A protein surface that mixes nonpolar side chains with hydroxyl groups and charges poses a problem of balance. Covering the nonpolar groups releases ordered water, but any polar group covered along with them needs a new partner. The site considered here, on an anti-anti-sigma regulatory factor from Treponema, is such a surface, and the binder is a helical miniprotein of 78 residues. All structures and effects on binding are computational predictions, with no experimental measurements behind them.

Target sequence: MTIEQQRIDDTLYVKVIGKLDTNTSPDLEKFLNENFINARIILCHKLILDLSEVPYISSAGLRVIIQVFKAVAAKAASGLSFEIRNPSEFCMQVFETIGATAFLKITV

Starting binder: MKEELEEIIEEIDEIFLELFKRLKAKFSERTLEAFVKILLKEVEKALEEEEDEEEKAILKTLKDDLELMEDVVEVKMQ

Predicted complex (target, then binder):
């Protein structure tokens, strides 16, 4: 699994390439915590997580997504926001299956 | 070998997520929360006692599934 990032203005674009499973999801969790959620210096208030090249996501991977949602929701008064962009077909089906589409902001 | 175990784990995970969808349709969030907490306690206990790596991997998958369910239920109960 590979993580690519680019900061443009107040937005951190993060692209995940490969499976998000029990083996790889800790790497994404650490990356997002250190570079966005709990960054020492807040440089970006918006996170865009691109899942277009994630062909499989497990319950462990989904928990990382939900923990990011919860952390951002807890800091919404500080202007933080979180959006999922271009989820793969598999990721979209799984989001729908667990009912996460009711609270995750997903754009295509 | 390792790839075969990984495929079985992925299939278990997918089946469990579909089961969760069906349970959400039939039961209240409070009932689901109670159900998940009971199962998590038993899975965690079994995981502590298990020494076989393949059975531990299956138990850990079930734990991840149940913890996901717990998280989703908590968000919706807000």
């Amino acid at each position: 699994m590979t993580i690519e990032q680019q900061r443009i203005d107040d937005t951190l674009y993060v692209k995940v390439i490969g499976k998000l499973d029990t083996n790889t999801s800790p790497d994404l969790e650490k990356f997002l915590n250190e570079n966005f959620i709990n960054a020492r210096i807040i440089l970006c208030h918006k996170l865009i997580l691109d899942l277009s090249e994630v062909p499989y996501i497990s319950s462990a991977g989904l928990r990382v997504i939900i923990q990011v949602f919860k952390a951002v929701a807890a800091k919404a008064a500080s202007g933080l926001s979180f959006e999922i962009r271009n989820p793969s077909e598999f990721c979209m089906q799984v989001f729908e299956t667990i009912g996460a589409t009711a609270f995750l902001k997903i754009t295509v | 070998m390792k790839e075969e175990l990984e495929e079985i784990i992925e299939e278990i995970d997918e089946i469990f997520l579909e089961l969760f969808k069906r349970l959400k349709a039939k039961f209240s969030e409070r009932t689901l929360e109670a159900f998940v907490k009971i199962l998590l306690k038993e899975v965690e206990k079994a995981l502590e006692e298990e020494e076989d790596e393949e059975e531990k991997a299956i138990l850990k998958t079930l734990k991840d599934d149940l913890e996901l369910m717990e998280d989703v239920v908590e968000v919706k109960m807000q």

The binder's first helix runs past target Tyr56, Ser59 and Thr97, while its third lies along target Leu62, Arg63 and Lys70. Each variant is made from the current lead, initially this starting design, and compared with it. Swapped residues always belong to the binder.

## Variant 1: positions 17 and 24

With Leu17 to Ile and Lys24 to Arg, interaction with the target is predicted to be favoured. Leu17 only grazes target Val94, Thr97 and Ile98, whereas isoleucine rests against them. Arg24 keeps the lysine's hydrogen bond to the backbone of target Ile98, packs on that residue and also bonds to the Thr97 backbone. Either swap could account for the gain, and both enter the current lead.

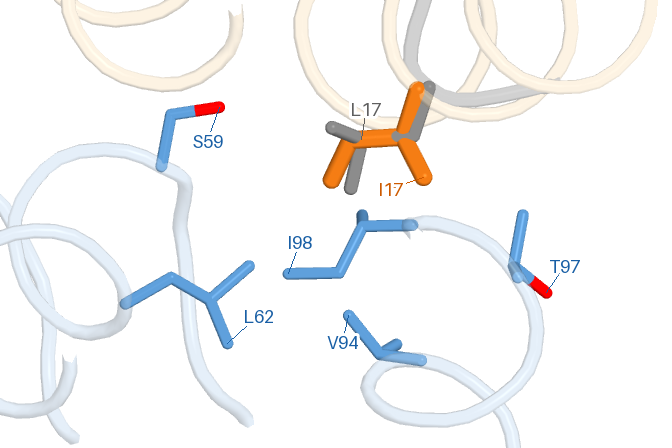
Leu17 to Ile near target Val94, Thr97 and Ile98, with the old side chain in gray, the new one in orange and target residues in blue. In every panel, a dashed line is a polar contact in that particular model; only those that persist from model to model count as bonds in the text.

## Variant 2: positions 10, 13 and 18

Glu10 to Ser, Asp13 to Gly and Glu18 to Val render the binder far less potent in the prediction. Ser10 gives up a salt bridge to target Lys19, and Gly13 loses the aspartate's hydrogen bonds to the side chain and backbone of target Ser59. Position 18 has little contact to lose. Glycine may also weaken the helix. The lead stands.

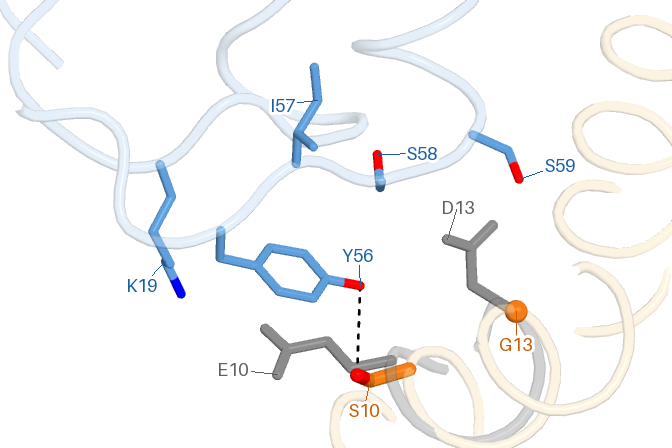
Asp13 to Gly and Glu10 to Ser, with target Lys19, Tyr56, Ser58 and Ser59.

## Variant 3: positions 13, 65 and 67

The swaps are Asp13 to Thr, Asp65 to Asn and Glu67 to Leu, and the predicted hold is looser. Asn65 preserves a hydrogen bond to target Ser59, but the uncharged Thr13 scarcely reaches that serine. Leu67 still lies against target Arg63, without the salt bridge. Either loss might matter, and none of the swaps is kept.

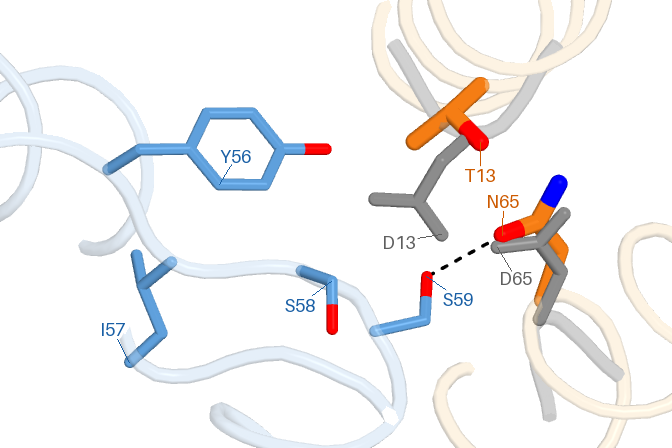
Asp13 to Thr and Asp65 to Asn, with target Tyr56, Ser58 and Ser59.

## Variant 4: positions 10 and 64

Under Glu10 to Gln and Asp64 to Gln, computed binding is essentially unaffected. The glutamines maintain packing on target Tyr56 and Ala60, respectively. The salt bridge to target Lys19 and a hydrogen bond to target Thr22 disappear, which suggests that neither is essential. The lead does not change.

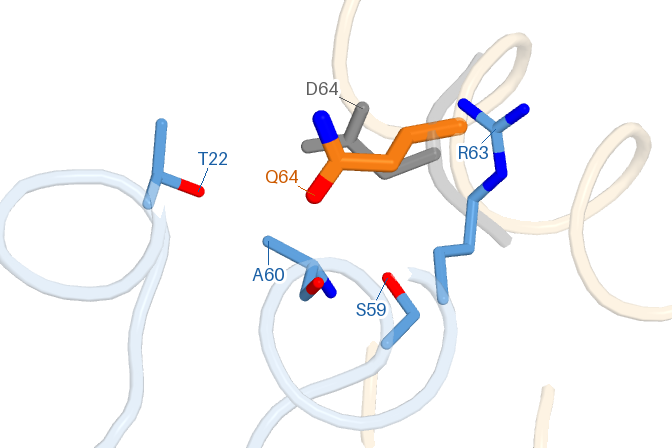
Asp64 to Gln, with target Thr22, Ser59, Ala60 and Arg63.

## Variant 5: positions 10, 13 and 64

Glu10 to Gln, Asp13 to Thr and Asp64 to Gln make the binder less potent, as modelled. Only Thr13 distinguishes this from the preceding variant, so the cost can be assigned to it. Its hydrogen bonds to target Ser59 are missing, and both glutamines lose their packing. A carboxylate at 13 probably anchors this region in a way threonine cannot. The lead is retained.

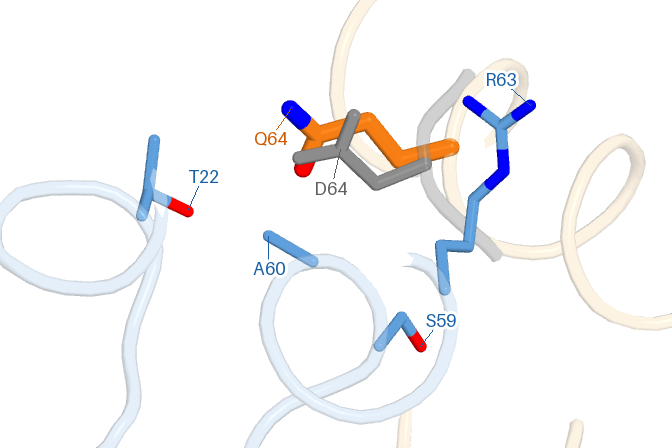
Asp64 to Gln in this variant, beside target Thr22, Ser59, Ala60 and Arg63.

## Variant 6: positions 6, 10 and 14

After Glu6 to Phe, Glu10 to Lys and Glu14 to Gln, the predicted hold is neither tighter nor looser. Phe6 removes a negative charge near target Asp21 but makes little contact. Lys10 still packs on target Tyr56, while Gln14 only brushes it. This edge seems tolerant even of charge reversal, though small effects could cancel. The swaps are set aside.

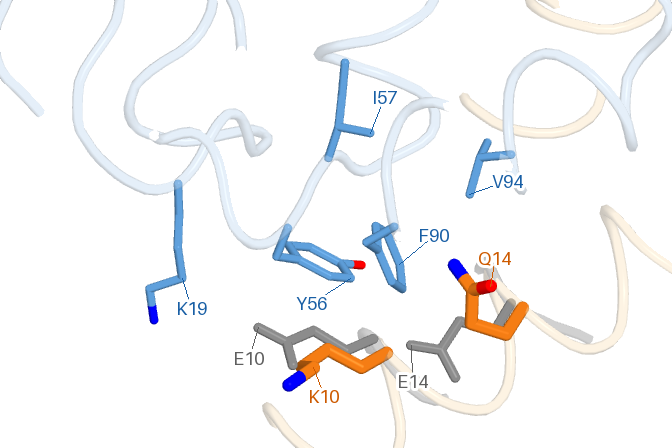
Glu10 to Lys and Glu14 to Gln, with target Lys19, Tyr56 and Phe90.

## Variant 7: positions 14, 18 and 68

With Glu14 to Gly, Glu18 to Asp and Leu68 to Ile, binding is predicted to be disfavoured. Gly14 abandons target Tyr56, and Asp18 remains peripheral. Leu68 sits among target Ser59, Leu62, Arg63 and Ile98; isoleucine, branching nearer the backbone, exchanges the Ile98 contact for Ile66. Altered fit or a glycine-weakened helix could be responsible. The lead stays.

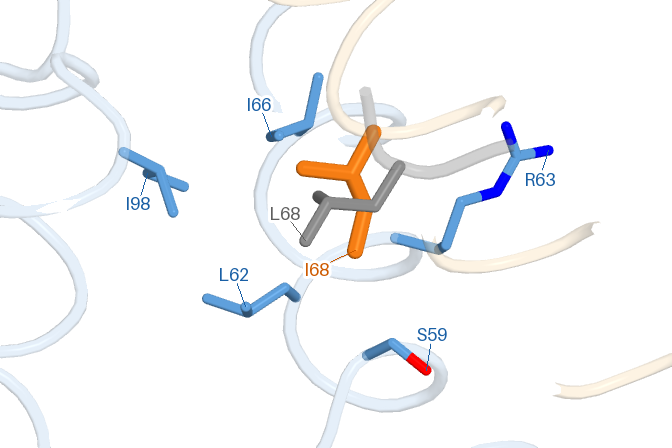
Leu68 to Ile among target Ser59, Leu62, Arg63, Ile66 and Ile98.

## Variant 8: positions 10, 17 and 40

Glu10 to Gln, Ile17 to His and Leu40 to Ile render the binder far more potent in the prediction. His17 retains packing on target Val94 and Ile98, lets go of Thr97 and gains a hydrogen bond to Ser59. An imidazole ring suits such a boundary, offering both a flat face and polar nitrogens. Gln10 has already appeared in a neutral variant and position 40 makes no steady target contact, so histidine is the likeliest cause, although it is not tested alone. All three swaps join the current lead.

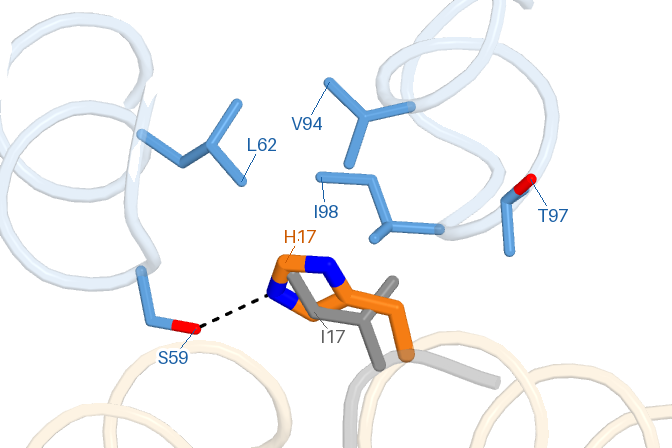
Ile17 to His, with target Ser59, Val94, Thr97 and Ile98.

## Variant 9: positions 68, 71 and 74

The swaps are Leu68 to Phe, Asp71 to Ala and Glu74 to Ala, and the modelled hold is much looser. Phe68 keeps the leucine's neighbours and adds target Ile66. Ala71, however, forfeits salt bridges to target Arg63 and Lys70 and a hydrogen bond to Gln67, while Ala74 also releases Lys70. Extra nonpolar contact apparently cannot replace this charged network, and the ring may itself fit poorly. The lead stands.

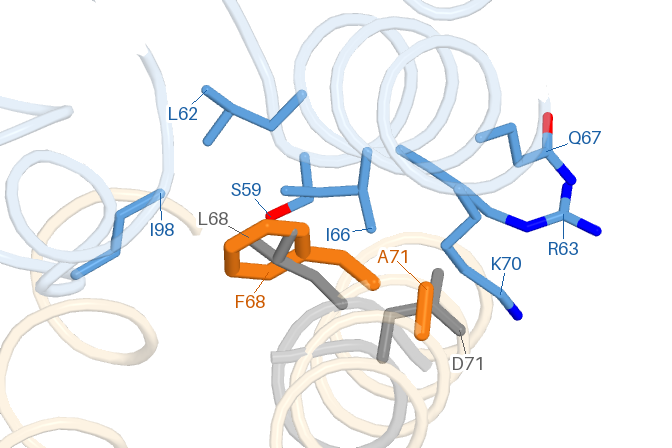
Leu68 to Phe and Asp71 to Ala, with target Leu62, Arg63, Ile66, Gln67 and Lys70.

## Variant 10: positions 18 and 67

Under Glu18 to Gln and Glu67 to Leu, predicted binding is about the same. Position 18 still skims target Thr97. Leu67 packs on target Arg63 without the glutamate's salt bridge, which may be dispensable because binder Asp71 also pairs with that arginine. Neither swap is adopted.

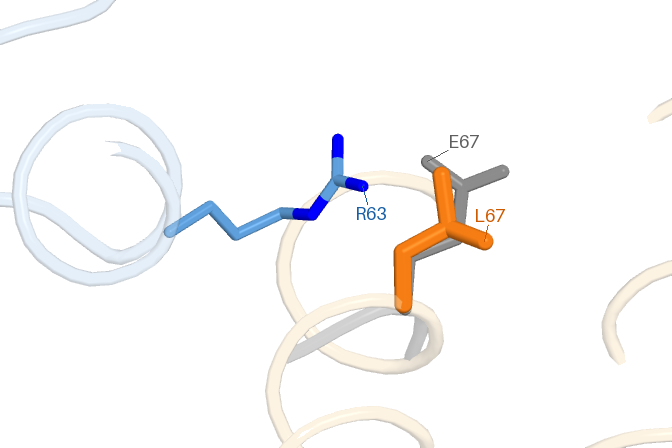
Glu67 to Leu beside target Arg63.

## Variant 11: positions 67 and 76

Glu67 to Pro and Lys76 to Ser leave the binder far less potent, by prediction. Ser76 loses the lysine's hydrogen bond to the backbone of target Gly99. Pro67 still touches target Arg63, but lacks the amide hydrogen that a helix needs. Since leucine is tolerated here, distortion of the helix is a likelier explanation than lost charge, and binder Asp71 does lose its bond to target Gln67. The lead is unchanged.

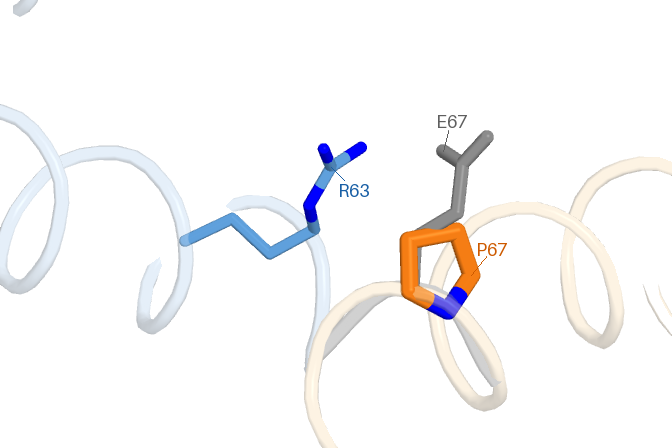
Glu67 to Pro beside target Arg63.

## Variant 12: positions 10, 64 and 71

After Gln10 to Leu, Asp64 to Gly and Asp71 to Arg, the computed hold is much looser. Leu10 still packs on target Tyr56, while Gly64 trades packing on target Ala60 for a backbone hydrogen bond to Arg63. Arg71 bonds to the backbone of target Arg63, but puts a positive charge where aspartate bridged Arg63 and Lys70. Binder Glu67 loses its salt bridge too. Charge reversal is the main suspect, with glycine possibly contributing. The swaps are dropped.

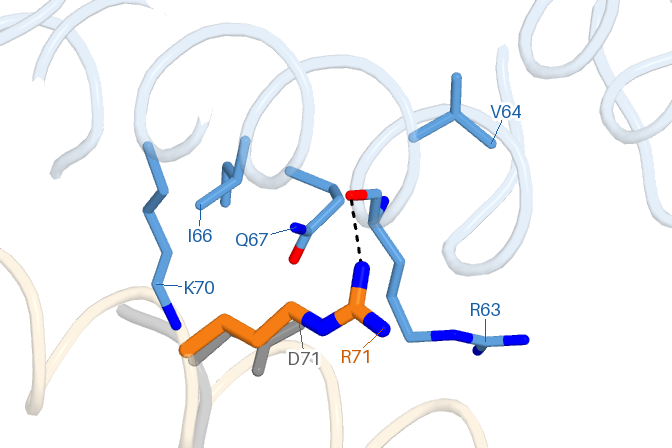
Asp71 to Arg, with target Arg63, Gln67 and Lys70.

## Variant 13: positions 13 and 67

With Asp13 to Glu and Glu67 to Arg, the interaction is predicted to be essentially unaffected. Glu13 loses a hydrogen bond to target Tyr56 but bonds to the side chain and backbone of Ser59, so the longer carboxylate seems to serve. Arg67 packs on target Arg63 despite their like charges, again suggesting that charge at 67 matters little. The lead stays.

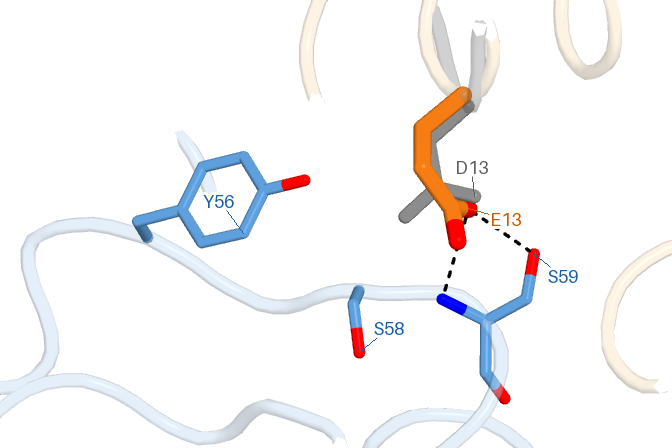
Asp13 to Glu, with target Tyr56, Ser58 and Ser59.

## Variant 14: positions 20, 65 and 67

Phe20 to Leu, Asp65 to Ile and Glu67 to Asp lower the binder's predicted potency. Asp67 preserves the salt bridge to target Arg63. The smaller Leu20 no longer reaches target Ile98, and Ile65 has no polar group to offer target Ser59. These two losses are plausible causes but cannot be separated. The lead is retained.

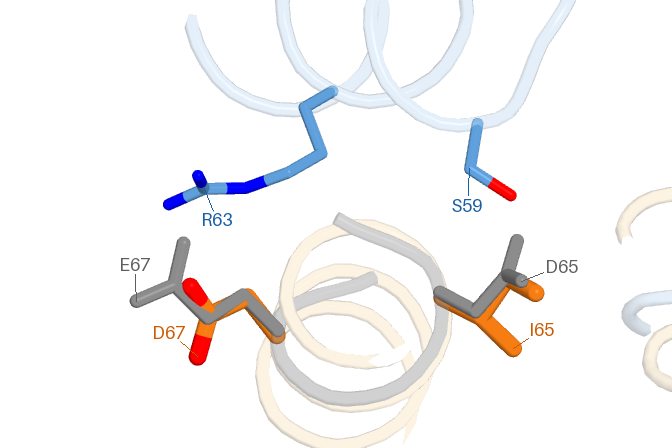
Glu67 to Asp and Asp65 to Ile, with target Ser59 and Arg63.

## Variant 15: positions 64, 65 and 76

The swaps are Asp64 to Val, Asp65 to Asn and Lys76 to Met, and the predicted hold is tighter. Val64 extends packing from target Ala60 to Ser59 and Arg63. Asn65 keeps the hydrogen bond to target Ser59, and Met76 exchanges a bond to the backbone of target Gly99 for packing on Gly99 and Ala102. Covering these small residues with uncharged side chains probably costs less in lost hydration. The three share the credit and pass into the current lead.

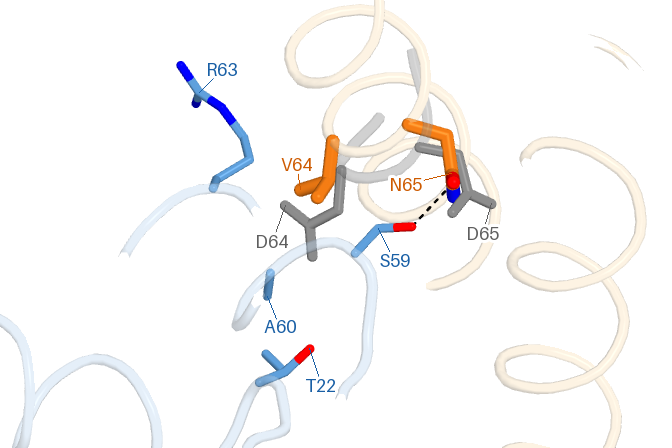
Asp64 to Val and Asp65 to Asn, with target Ser59, Ala60 and Arg63.

## Variant 16: positions 6, 65 and 71

Under Glu6 to Leu, Asn65 to His and Asp71 to Asn, binding is predicted to be strongly disfavoured. Position 6 stays clear of the target, and His65 still bonds to target Ser59. Asn71 hydrogen-bonds to target Lys70, but the salt bridges and the bond to target Gln67 vanish. Because asparagine resembles aspartate in shape, this points to charge, although the bulkier His65 may contribute. The lead stands.

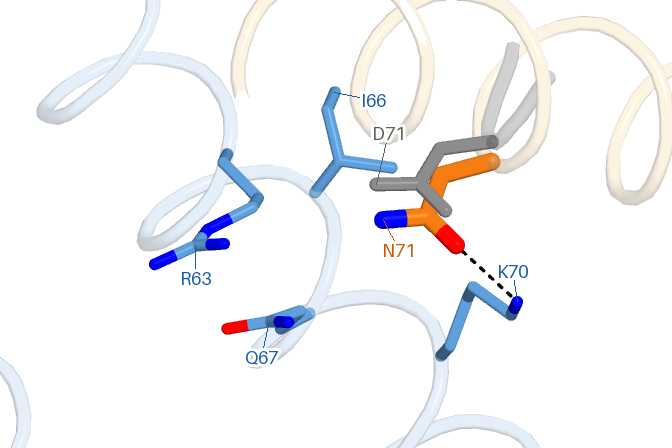
Asp71 to Asn, with target Arg63, Ile66, Gln67 and Lys70.

## Variant 17: positions 7 and 41

Glu7 to Ala and Lys41 to Ala make the binder neither more nor less potent in the model. Neither position has steady contact with the target before or after, and alanine is comfortable in a helix, so little change is reasonable. The swaps are not carried forward.

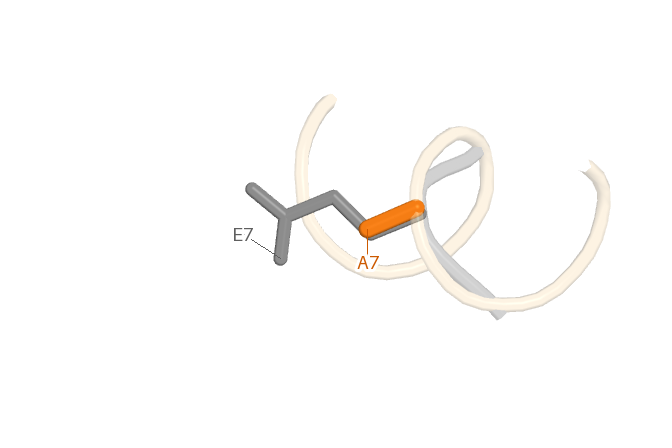
Glu7 to Ala, with no target residue close enough to be drawn.

## Variant 18: positions 18, 20 and 71

After Glu18 to Asn, Phe20 to Thr and Asp71 to Phe, the predicted hold is much looser. Asn18 remains marginal, and Thr20 falls short of packing on target Ile98. Phe71 lies against target Ile66 and Lys70 but supplies none of the aspartate's polar bonds. Losses at both 20 and 71 probably contribute, and the lead is unchanged.

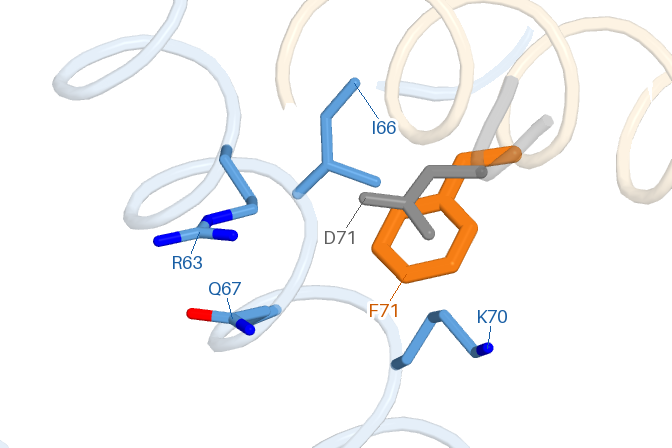
Asp71 to Phe, with target Arg63, Ile66, Gln67 and Lys70.

## What the target asks of a binder

The best design overall is variant 15, which carries Gln10, His17, Arg24, Ile40, Val64, Asn65 and Met76. It is predicted to bind far better than the start, with a confidently modelled interface.

Final binder: MKEELEEIIQEIDEIFHELFKRLRAKFSERTLEAFVKILIKEVEKALEEEEDEEEKAILKTLKVNLELMEDVVEVMMQ

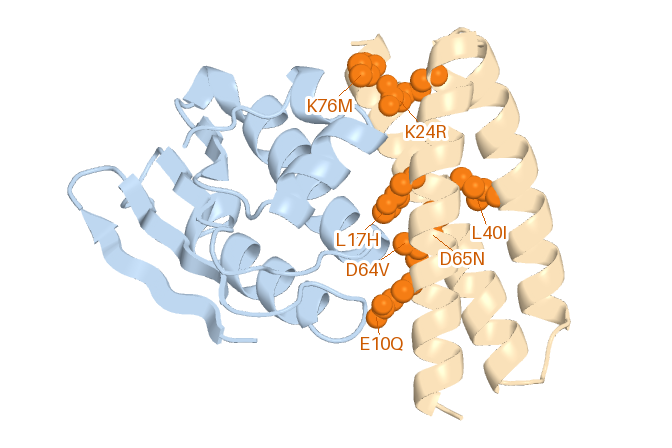
The final complex, with the target pale blue, the binder pale orange and side chains that differ from the start as orange spheres.

The predictions favour polar partners around target Ser59: a carboxylate at binder position 13, histidine at 17 and a small hydrogen-bonding residue at 65. They also favour aspartate at 71, facing target Arg63, Gln67 and Lys70, with binder Glu74 alongside. Every variant that replaces Asp71 is predicted to be far worse, though each carries other swaps.

Packing completes the preferred interface. Binder Phe20, Arg24 and Leu68 gather around target Ile98, with Arg24 also bonding to the target backbone. Binder Val64 covers target Ala60, Val72 and Val75 meet target Phe103, and Met76 rests on target Gly99 and Ala102. Binder positions 6, 7, 10, 18 and 41 appear permissive, as does the charge at 67.

The computed results argue against removing the negative charge at 13 or 71, shrinking Phe20, reshaping Leu68, or placing glycine or proline in the contacting helices.